Engineer: The target is the TBCC_0 protein from Hymenoptera, possibly a single domain of it: MESSEVINSDSLPDRINKRDRERKTIIERRREEKQQLTVDNEQLGYFKDAFYASCSQIKSLLDSAPSTPSPSLPSLFDKVSKEVLTLKNYLSQSKIFLKVYDIRRAQETLQHLENEASELEMKLLPKKKFGFKNRRVIKKPSDTKTIDVTDGLKDLTLSEGIGNGTTRQNNDLTGKFNDSASTITGKTDQRLILDVENVNKNDVLLSDLTRCRVIIYGAPSTVHMVNIKQCTILIGPVSSSVFAHNCNQSTFAFACQQFRLHSSSDLSIYLHVTSRAIIEDCTKIRVAPYNWSYEHQESHFKLAGLDAKVNNWDSIDDFNWLSYEKQSPNWGIIKSEQRVKNWDL

The starting design is a 91-residue minibinder: MRRKNMSVADIIAAAQERQGDFKRLRRYKKRLDEVIAMDDPERKEKHLRFMLKRFNQYLQWVRDFPIGPGDDEVIERIEDLIEEAEEALAQ

Structure prediction before any mutation:
Amino acid sequence: MESSEVINSDSLPDRINKRDRERKTIIERRREEKQQLTVDNEQLGYFKDAFYASCSQIKSLLDSAPSTPSPSLPSLFDKVSKEVLTLKNYLSQSKIFLKVYDIRRAQETLQHLENEASELEMKLLPKKKFGFKNRRVIKKPSDTKTIDVTDGLKDLTLSEGIGNGTTRQNNDLTGKFNDSASTITGKTDQRLILDVENVNKNDVLLSDLTRCRVIIYGAPSTVHMVNIKQCTILIGPVSSSVFAHNCNQSTFAFACQQFRLHSSSDLSIYLHVTSRAIIEDCTKIRVAPYNWSYEHQESHFKLAGLDAKVNNWDSIDDFNWLSYEKQSPNWGIIKSEQRVKNWDL
Amino acid sequence: MRRKNMSVADIIAAAQERQGDFKRLRRYKKRLDEVIAMDDPERKEKHLRFMLKRFNQYLQWVRDFPIGPGDDEVIERIEDLIEEAEEALAQ
Repeated sequence: MESSEVINSDSLPDRINKRDRERKTIIERRREEKQQLTVDNEQLGYFKDAFYASCSQIKSLLDSAPSTPSPSLPSLFDKVSKEVLTLKNYLSQSKIFLKVYDIRRAQETLQHLENEASELEMKLLPKKKFGFKNRRVIKKPSDTKTIDVTDGLKDLTLSEGIGNGTTRQNNDLTGKFNDSASTITGKTDQRLILDVENVNKNDVLLSDLTRCRVIIYGAPSTVHMVNIKQCTILIGPVSSSVFAHNCNQSTFAFACQQFRLHSSSDLSIYLHVTSRAIIEDCTKIRVAPYNWSYEHQESHFKLAGLDAKVNNWDSIDDFNWLSYEKQSPNWGIIKSEQRVKNWDL
Repeated sequence: MRRKNMSVADIIAAAQERQGDFKRLRRYKKRLDEVIAMDDPERKEKHLRFMLKRFNQYLQWVRDFPIGPGDDEVIERIEDLIEEAEEALAQ
């Protein structure tokens, strides 16, 4: 009876083939290590340039303090304190690619700036003989039905300028977006409406929204959507660009010239785009033609300067996908029978 | 070239975006080298034309939406990718 014993796979030809595979694995490992070192060196260079340029700006603020009018001094030192905190967070986030020497140098520079700021503040803003230095009591916002506003308050405090892996125009998203523009931020479980007088020709910012329904009538100049989760957002014709970052599990309808989407997943987008739609670091993006209709929308298209007859809604450029042989797996078309037909306003 | 006065937050965001640009450029160069090494001429040509479209889209995006420091270097590296792909396509 032929036994079920496995034939010895370590014959001479198999041993030679095994050695070749091991050699190739070693070569691949060495190549990967070399690439990682190159990436670390490039990241170090950009870190140093940004960190020390920021330090120089803070130093310039401090150098201007003796010639600053007394009513402006509290604002100046508050700005210094916030910028130092921003740099501390940047250093902390960067430690994974920094060497011990570079970390120590950066920490020493920050400590020097803090000491200088403290000395100048004491000298230029005399405090009362026994100043009370209470930490600001964190006051819960209102007792709104959105009990989770406490988390939103923390996010607002922490999210300025930190952790945005955003598009090229994202500098506006990491800092203050124009406070006088139409802005909706930090909302949960709400239905919100913006009307034409706050929308037309303005920049609109939507940030930190969860389970909201947002309806925007009119023709904004630009729209920025940041940190959006489980929302439905309907927007009139945007004359220039829509930028979106960190948006998840949401449905959007808008028209624009250009659309750029970053770091987002599980979106249904009813899109009118006259030029180009670009996605990067996205998954599960589904698109269909823009189909929201409202009174005066035709005049808003005219005001926005959008050609209603040109719609490249189904031509998404995925910057992570460099193969013509297969469409990007990160986006697709919503089948006609699965499309929203009537928007619940 | 004019530089805007940037806040500390803006300087850091620009640095992080630039780091993303160079990571993307390395990924594009690596893929281009793989395509140039293909044996099938028809398949290689189709890939090169697709990559040229993507490179030109990226170049136009950088020109339309500058962030300041390093823009010229990124543009130059994109243009180098385009030139290399065009040379390969001409063969």

How does it sit?

Analyst: Every structure and effect on binding here is computed, not measured. Binder helix 1 lies against the target's helices, with V8 on target S54 and E83. Helix 2 reaches target Y46, E280 and F319, and helix 3 follows the target loop from D317 to E325. Several binder residues also gather around target R168.

Engineer: Take V8I/G70L. Binder V8 rests on target S54 and E83, while G70, in helix 4, has no stable partner. Is this a gain-of-affinity pair?

Analyst: Yes, predicted affinity improves, and this becomes the best design so far. I8 adds target I58 and L87, and L70 settles on target G45 and Y46. The binder shifts, bringing helix 1 to target H224 and F243. Extra nonpolar burial probably helps, though neither substitution can be credited alone.

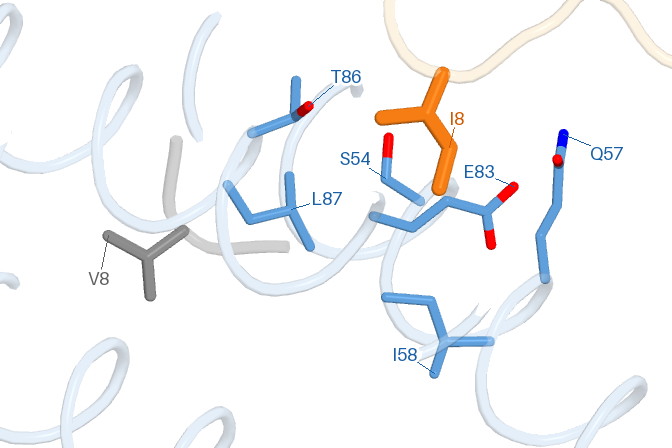
V8I near target S54, I58, E83 and L87, with the old binder overlaid on the new pose, the old side chain gray, the new one orange and target residues blue. These views use one predicted model apiece and draw its polar contacts as dashes; the text goes by what most predictions agree on, which may be fewer bonds.

Engineer: In R43K/E76D, helix 3's R43 lies against target E325 in a salt bridge, and helix 4's E76 is off the interface. Is the variant stronger or weaker?

Analyst: Neither, it is predicted to be about on par and is not kept. K43 retains the salt bridge and D76 stays unengaged, so preserving the charges seems sufficient here.

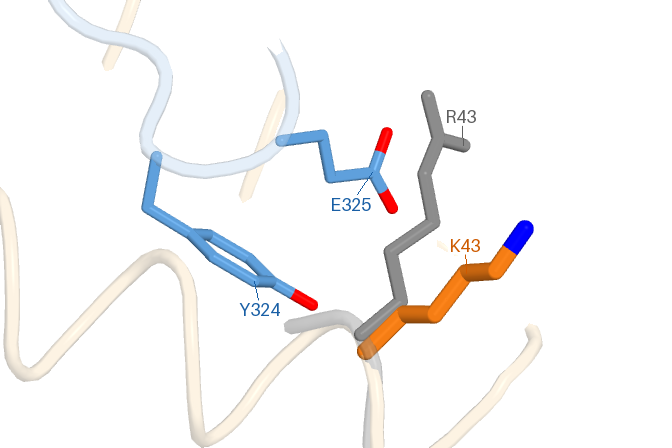
R43K beside target Y324 and E325.

Engineer: What about I11M/D21K? I11 in helix 1 touches target A50. D21 in helix 2 hydrogen-bonds to target Y46 and, through its backbone, E42. Is the binder likely to be stickier?

Analyst: No, it is predicted to be less sticky, so both are dropped. M11 reaches target A53, S54 and Q57, but K21 disengages. The pose shifts and helix 1 loses contacts with target H224 and F243, which may explain the decline.

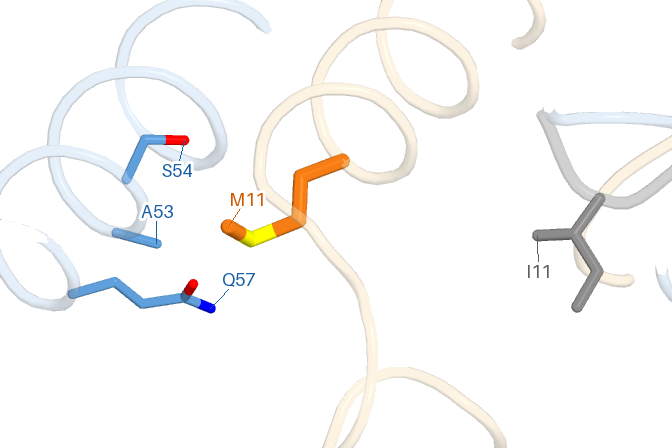
I11M near target A53, S54 and Q57, with the old binder overlaid on the new pose.

Engineer: I8V/A9L changes neighbours in helix 1. I8 contacts target S54, I58, E83 and L87, and A9 touches target H224. What happens to complex formation?

Analyst: It is predicted to be favoured, and both substitutions carry forward. V8 trades target I58 for T86, while L9 keeps target H224 and adds L205. Leucine's longer nonpolar reach is a plausible reason, although its effect is not isolated.

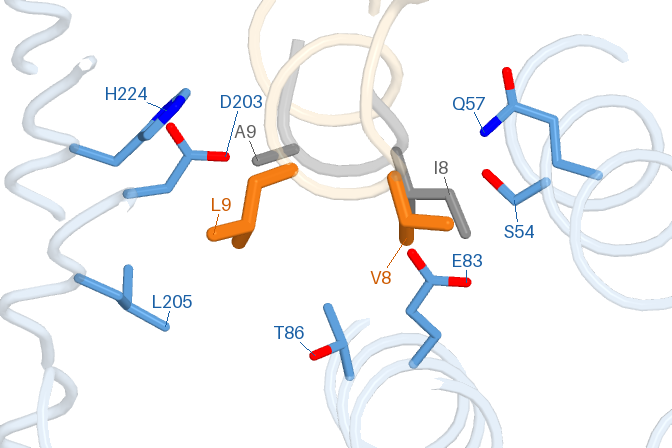
I8V/A9L among target S54, E83, T86, L205 and H224.

Engineer: L70V/V74L is in helix 4, where L70 covers target G45 and Y46 and makes a backbone hydrogen bond to D49. Binder V74 only grazes target Y46. Does affinity rise?

Analyst: No, predicted affinity falls, and the pair is discarded. Neither new residue holds a target contact. Valine is probably too short to replace leucine at 70.

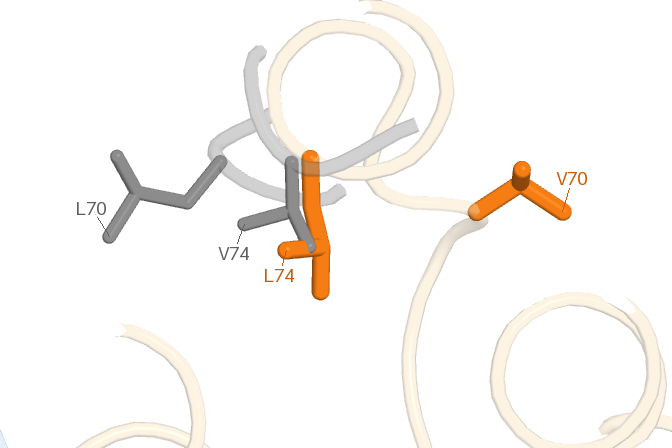
L70V/V74L, with the old binder overlaid on the new pose and no target residue near enough to draw.

Engineer: Consider Y28Q/I67Y. Y28 in helix 2 bonds to the backbone of target F319 and leans on L322. Binder loop residue I67 lies on target Y46, D49 and A50. Stronger or weaker?

Analyst: Far weaker in the prediction, so neither stays. Q28 only brushes its two partners, while Y67 touches target Y46 and A50 and bonds to the latter's backbone. Losing the aromatic anchor at 28 may be costly, but so may the bulk at 67.

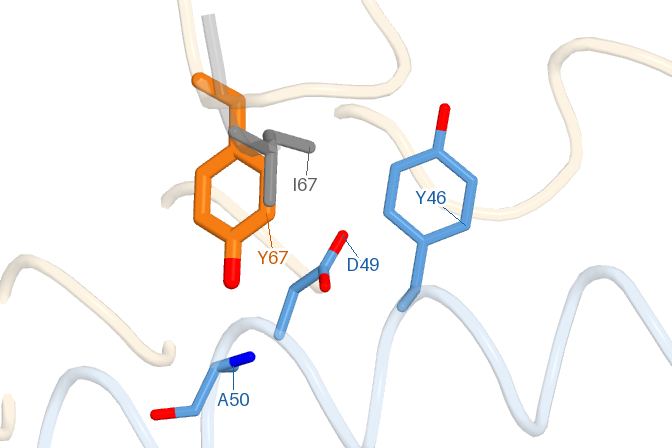
I67Y beside target Y46, D49 and A50.

Engineer: L9F/R24V replaces the leucine on target L205 and H224, and a helix 2 arginine paired with target E280. Is that likely to be stickier?

Analyst: No, it is expected to be far less sticky and is set aside. The binder shifts, F9 keeps only target L205, and V24 touches E280 without a salt bridge. A poorly fitting ring, the missing charge or both could be responsible.

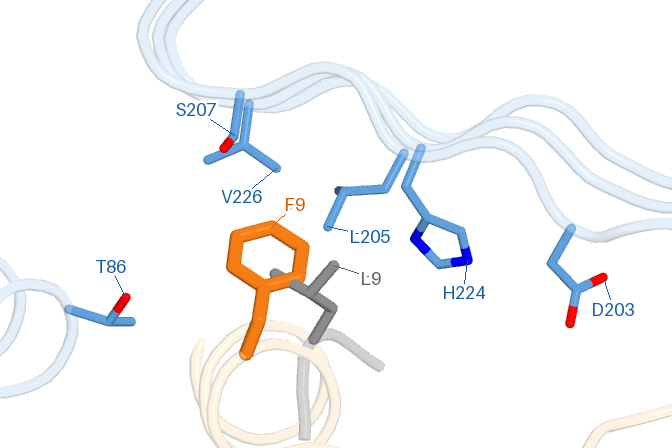
L9F among target D203, L205, H224 and V226.

Engineer: In V8I/E17R, V8 sits on target S54, E83, T86 and L87, and helix 1's E17 forms a salt bridge with target R260. How does complex formation respond?

Analyst: It is predicted to be strongly disfavoured, leaving the best design so far unchanged. I8 regains target I58 in place of T86, and R17 finds no stable partner. Since I8 appeared in an earlier improvement, repulsion between binder R17 and target R260 is the likelier cause.

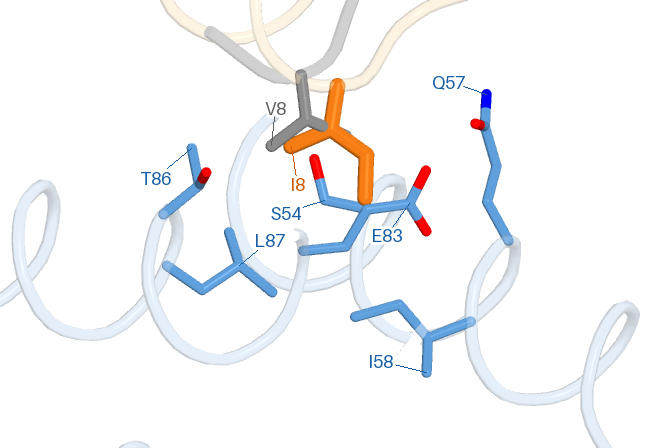
V8I near target S54, I58, E83 and L87.

Engineer: Take H47N/I67A. H47 in helix 3 rests on target Y324 and E325, and I67 on target Y46, D49 and A50. Is there an affinity gain?

Analyst: No, computed affinity is about unchanged, and the design is not kept. N47 hydrogen-bonds to target E325 and the backbone of Y324, while A67 retains only target Y46. A gain and a loss might be cancelling.

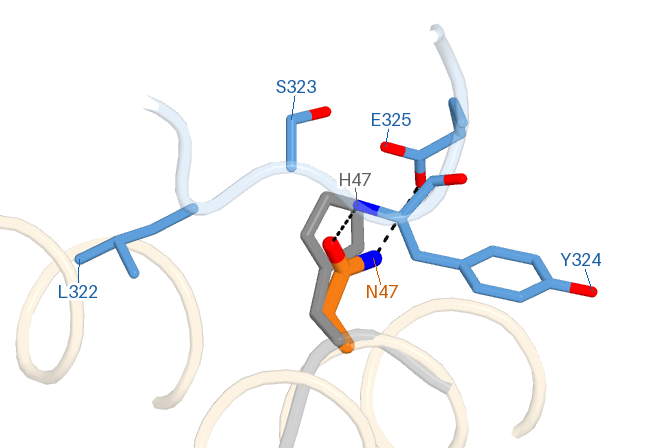
H47N beside target L322 through E325, with the old binder overlaid on the new pose.

Engineer: In R18M/D21N, helix 1's R18 and helix 2's D21 both touch and hydrogen-bond to target Y46. D21 also makes a backbone bond to target E42, despite their like charges. Stronger or weaker?

Analyst: Predicted binding is far weaker, so both are dropped. M18 still touches target Y46, but N21 disengages, and binder L9 and D10 lose target H224. Removing both hydrogen bonds to the tyrosine may loosen the wider interface.

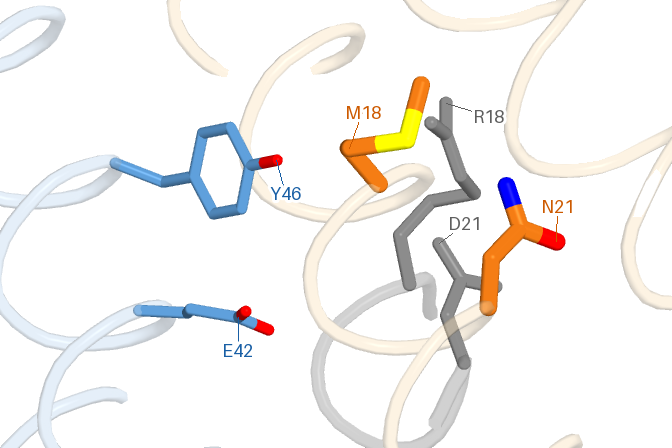
R18M/D21N beside target E42 and Y46.

Engineer: L9A/R43D alters the leucine on target L205 and H224 and the arginine paired with target E325. Does the binder get stickier?

Analyst: No, it is modelled as less sticky and is not retained. A9 touches target H224 and bonds to it through the backbone, but misses L205. D43 bonds to target Y324 while placing a negative charge near E325. Lost packing and repulsion could each contribute.

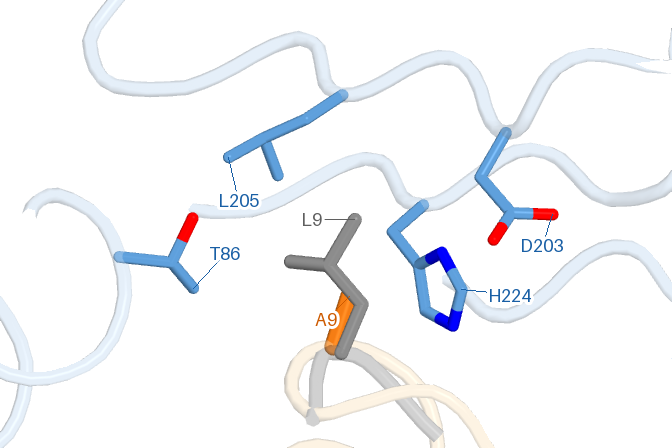
L9A near target T86, D203, L205 and H224.

Engineer: What about D21T/H47N? D21 engages target Y46 and sits by the like-charged E42, while H47 rests on target Y324 and E325. What is the outlook for complex formation?

Analyst: It is predicted to be favoured, making this the best design so far. T21 loses target Y46 but keeps its backbone bond to E42, and N47 again bonds to target Y324 and E325. Those bonds and reduced repulsion may both help. Removing the acid is evidently no guarantee, since K21 and N21 lost the backbone bond in designs that fared worse.

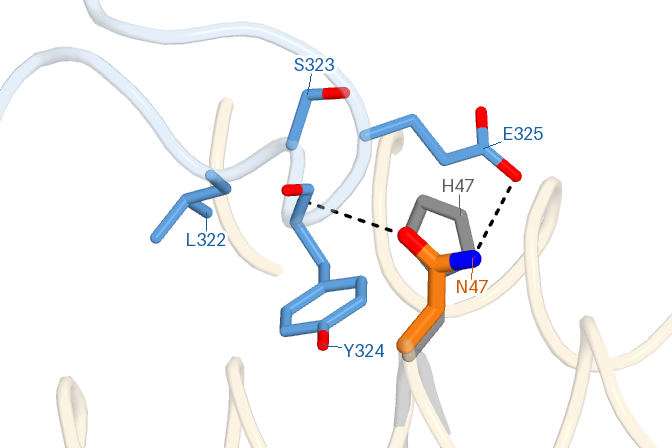
H47N beside target L322, S323, Y324 and E325.

Engineer: In Q16H/I67H, helix 1's Q16 touches target H245, and I67 still covers target Y46, D49 and A50. Is this a gain-of-affinity pair?

Analyst: No, predicted affinity drops sharply, and neither is kept. H16 adds target Y90, while H67 holds only target Y46. A67 lost the same contacts in a design that held level, so the contacts do not fully explain this drop.

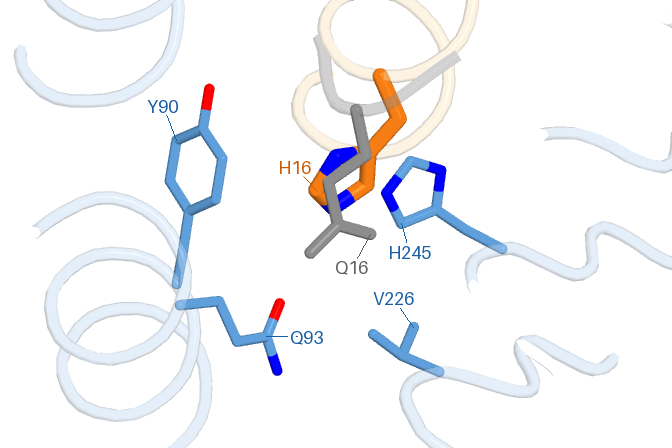
Q16H among target Y90, Q93, V226 and H245.

Engineer: E73D/R77K is in helix 4. E73 skims target K34, and R77 skims target K34, Q35 and T38. Stronger or weaker than the best design so far?

Analyst: Neither, predicted binding is about level, so the original residues stay. D73 and K77 make no lasting contact, suggesting that those glancing touches contribute little.

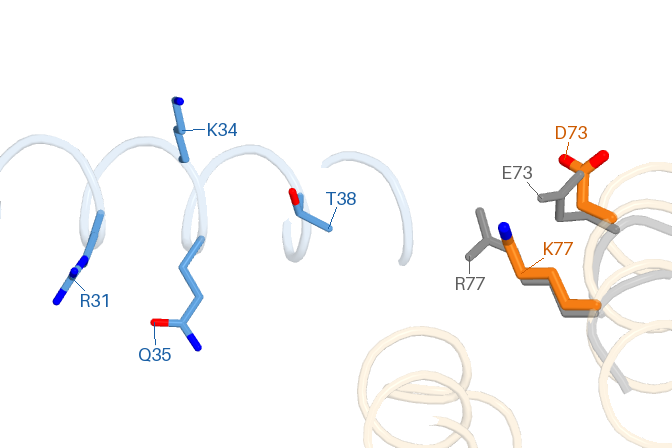
E73D/R77K near target R31, K34, Q35 and T38.

Engineer: Take E17Q alone. E17 now lies against target R260 and H262, with a backbone bond to the latter. Is the substitution likely to make the binder stickier?

Analyst: Yes, it is predicted to be stickier and is kept. Q17 retains target R260 and the H262 bond, adds F243, and hydrogen-bonds to the backbone of A244. Unlike a carboxylate, its amide can donate a hydrogen bond, which probably suits this site.

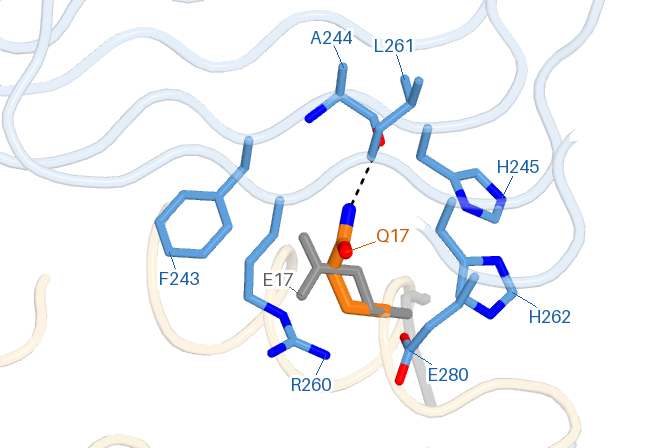
E17Q among target F243, A244, R260 and H262.

Engineer: Which design is best overall?

Analyst: The one carrying A9L/E17Q/D21T/H47N/G70L, with position 8 back at valine. It has a confidently modelled interface and is predicted to bind far better than the start: MRRKNMSVLDIIAAAQQRQGTFKRLRRYKKRLDEVIAMDDPERKEKNLRFMLKRFNQYLQWVRDFPIGPLDDEVIERIEDLIEEAEEALAQ

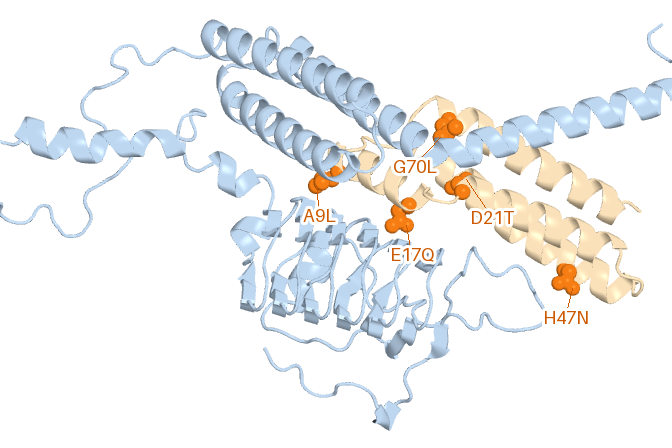
The final complex, with the target pale blue, the binder pale orange and side chains that differ from the start as orange spheres.

Engineer: What does this target want from a binder?

Analyst: The predictions favour aliphatic side chains at binder positions 8, 9 and 70: valine or isoleucine by target L87, leucine on target L205 and H224, and leucine over target G45 and Y46. They also favour neutral hydrogen-bonding residues, with binder Q17 at target A244, T21 at target E42, and N47 at target Y324 and E325. Only E17Q is isolated, so the other preferences are inferred from pairs.

They favour keeping binder R18 on target Y46, Y28 on target F319 and L322, and positive charges at binder 24 and 43 facing target E280 and E325. Designs fare worse with rings at binder 9 or 67, shorter side chains at 9 or 70, arginine at 17, lysine or asparagine at 21, or aspartate at 43.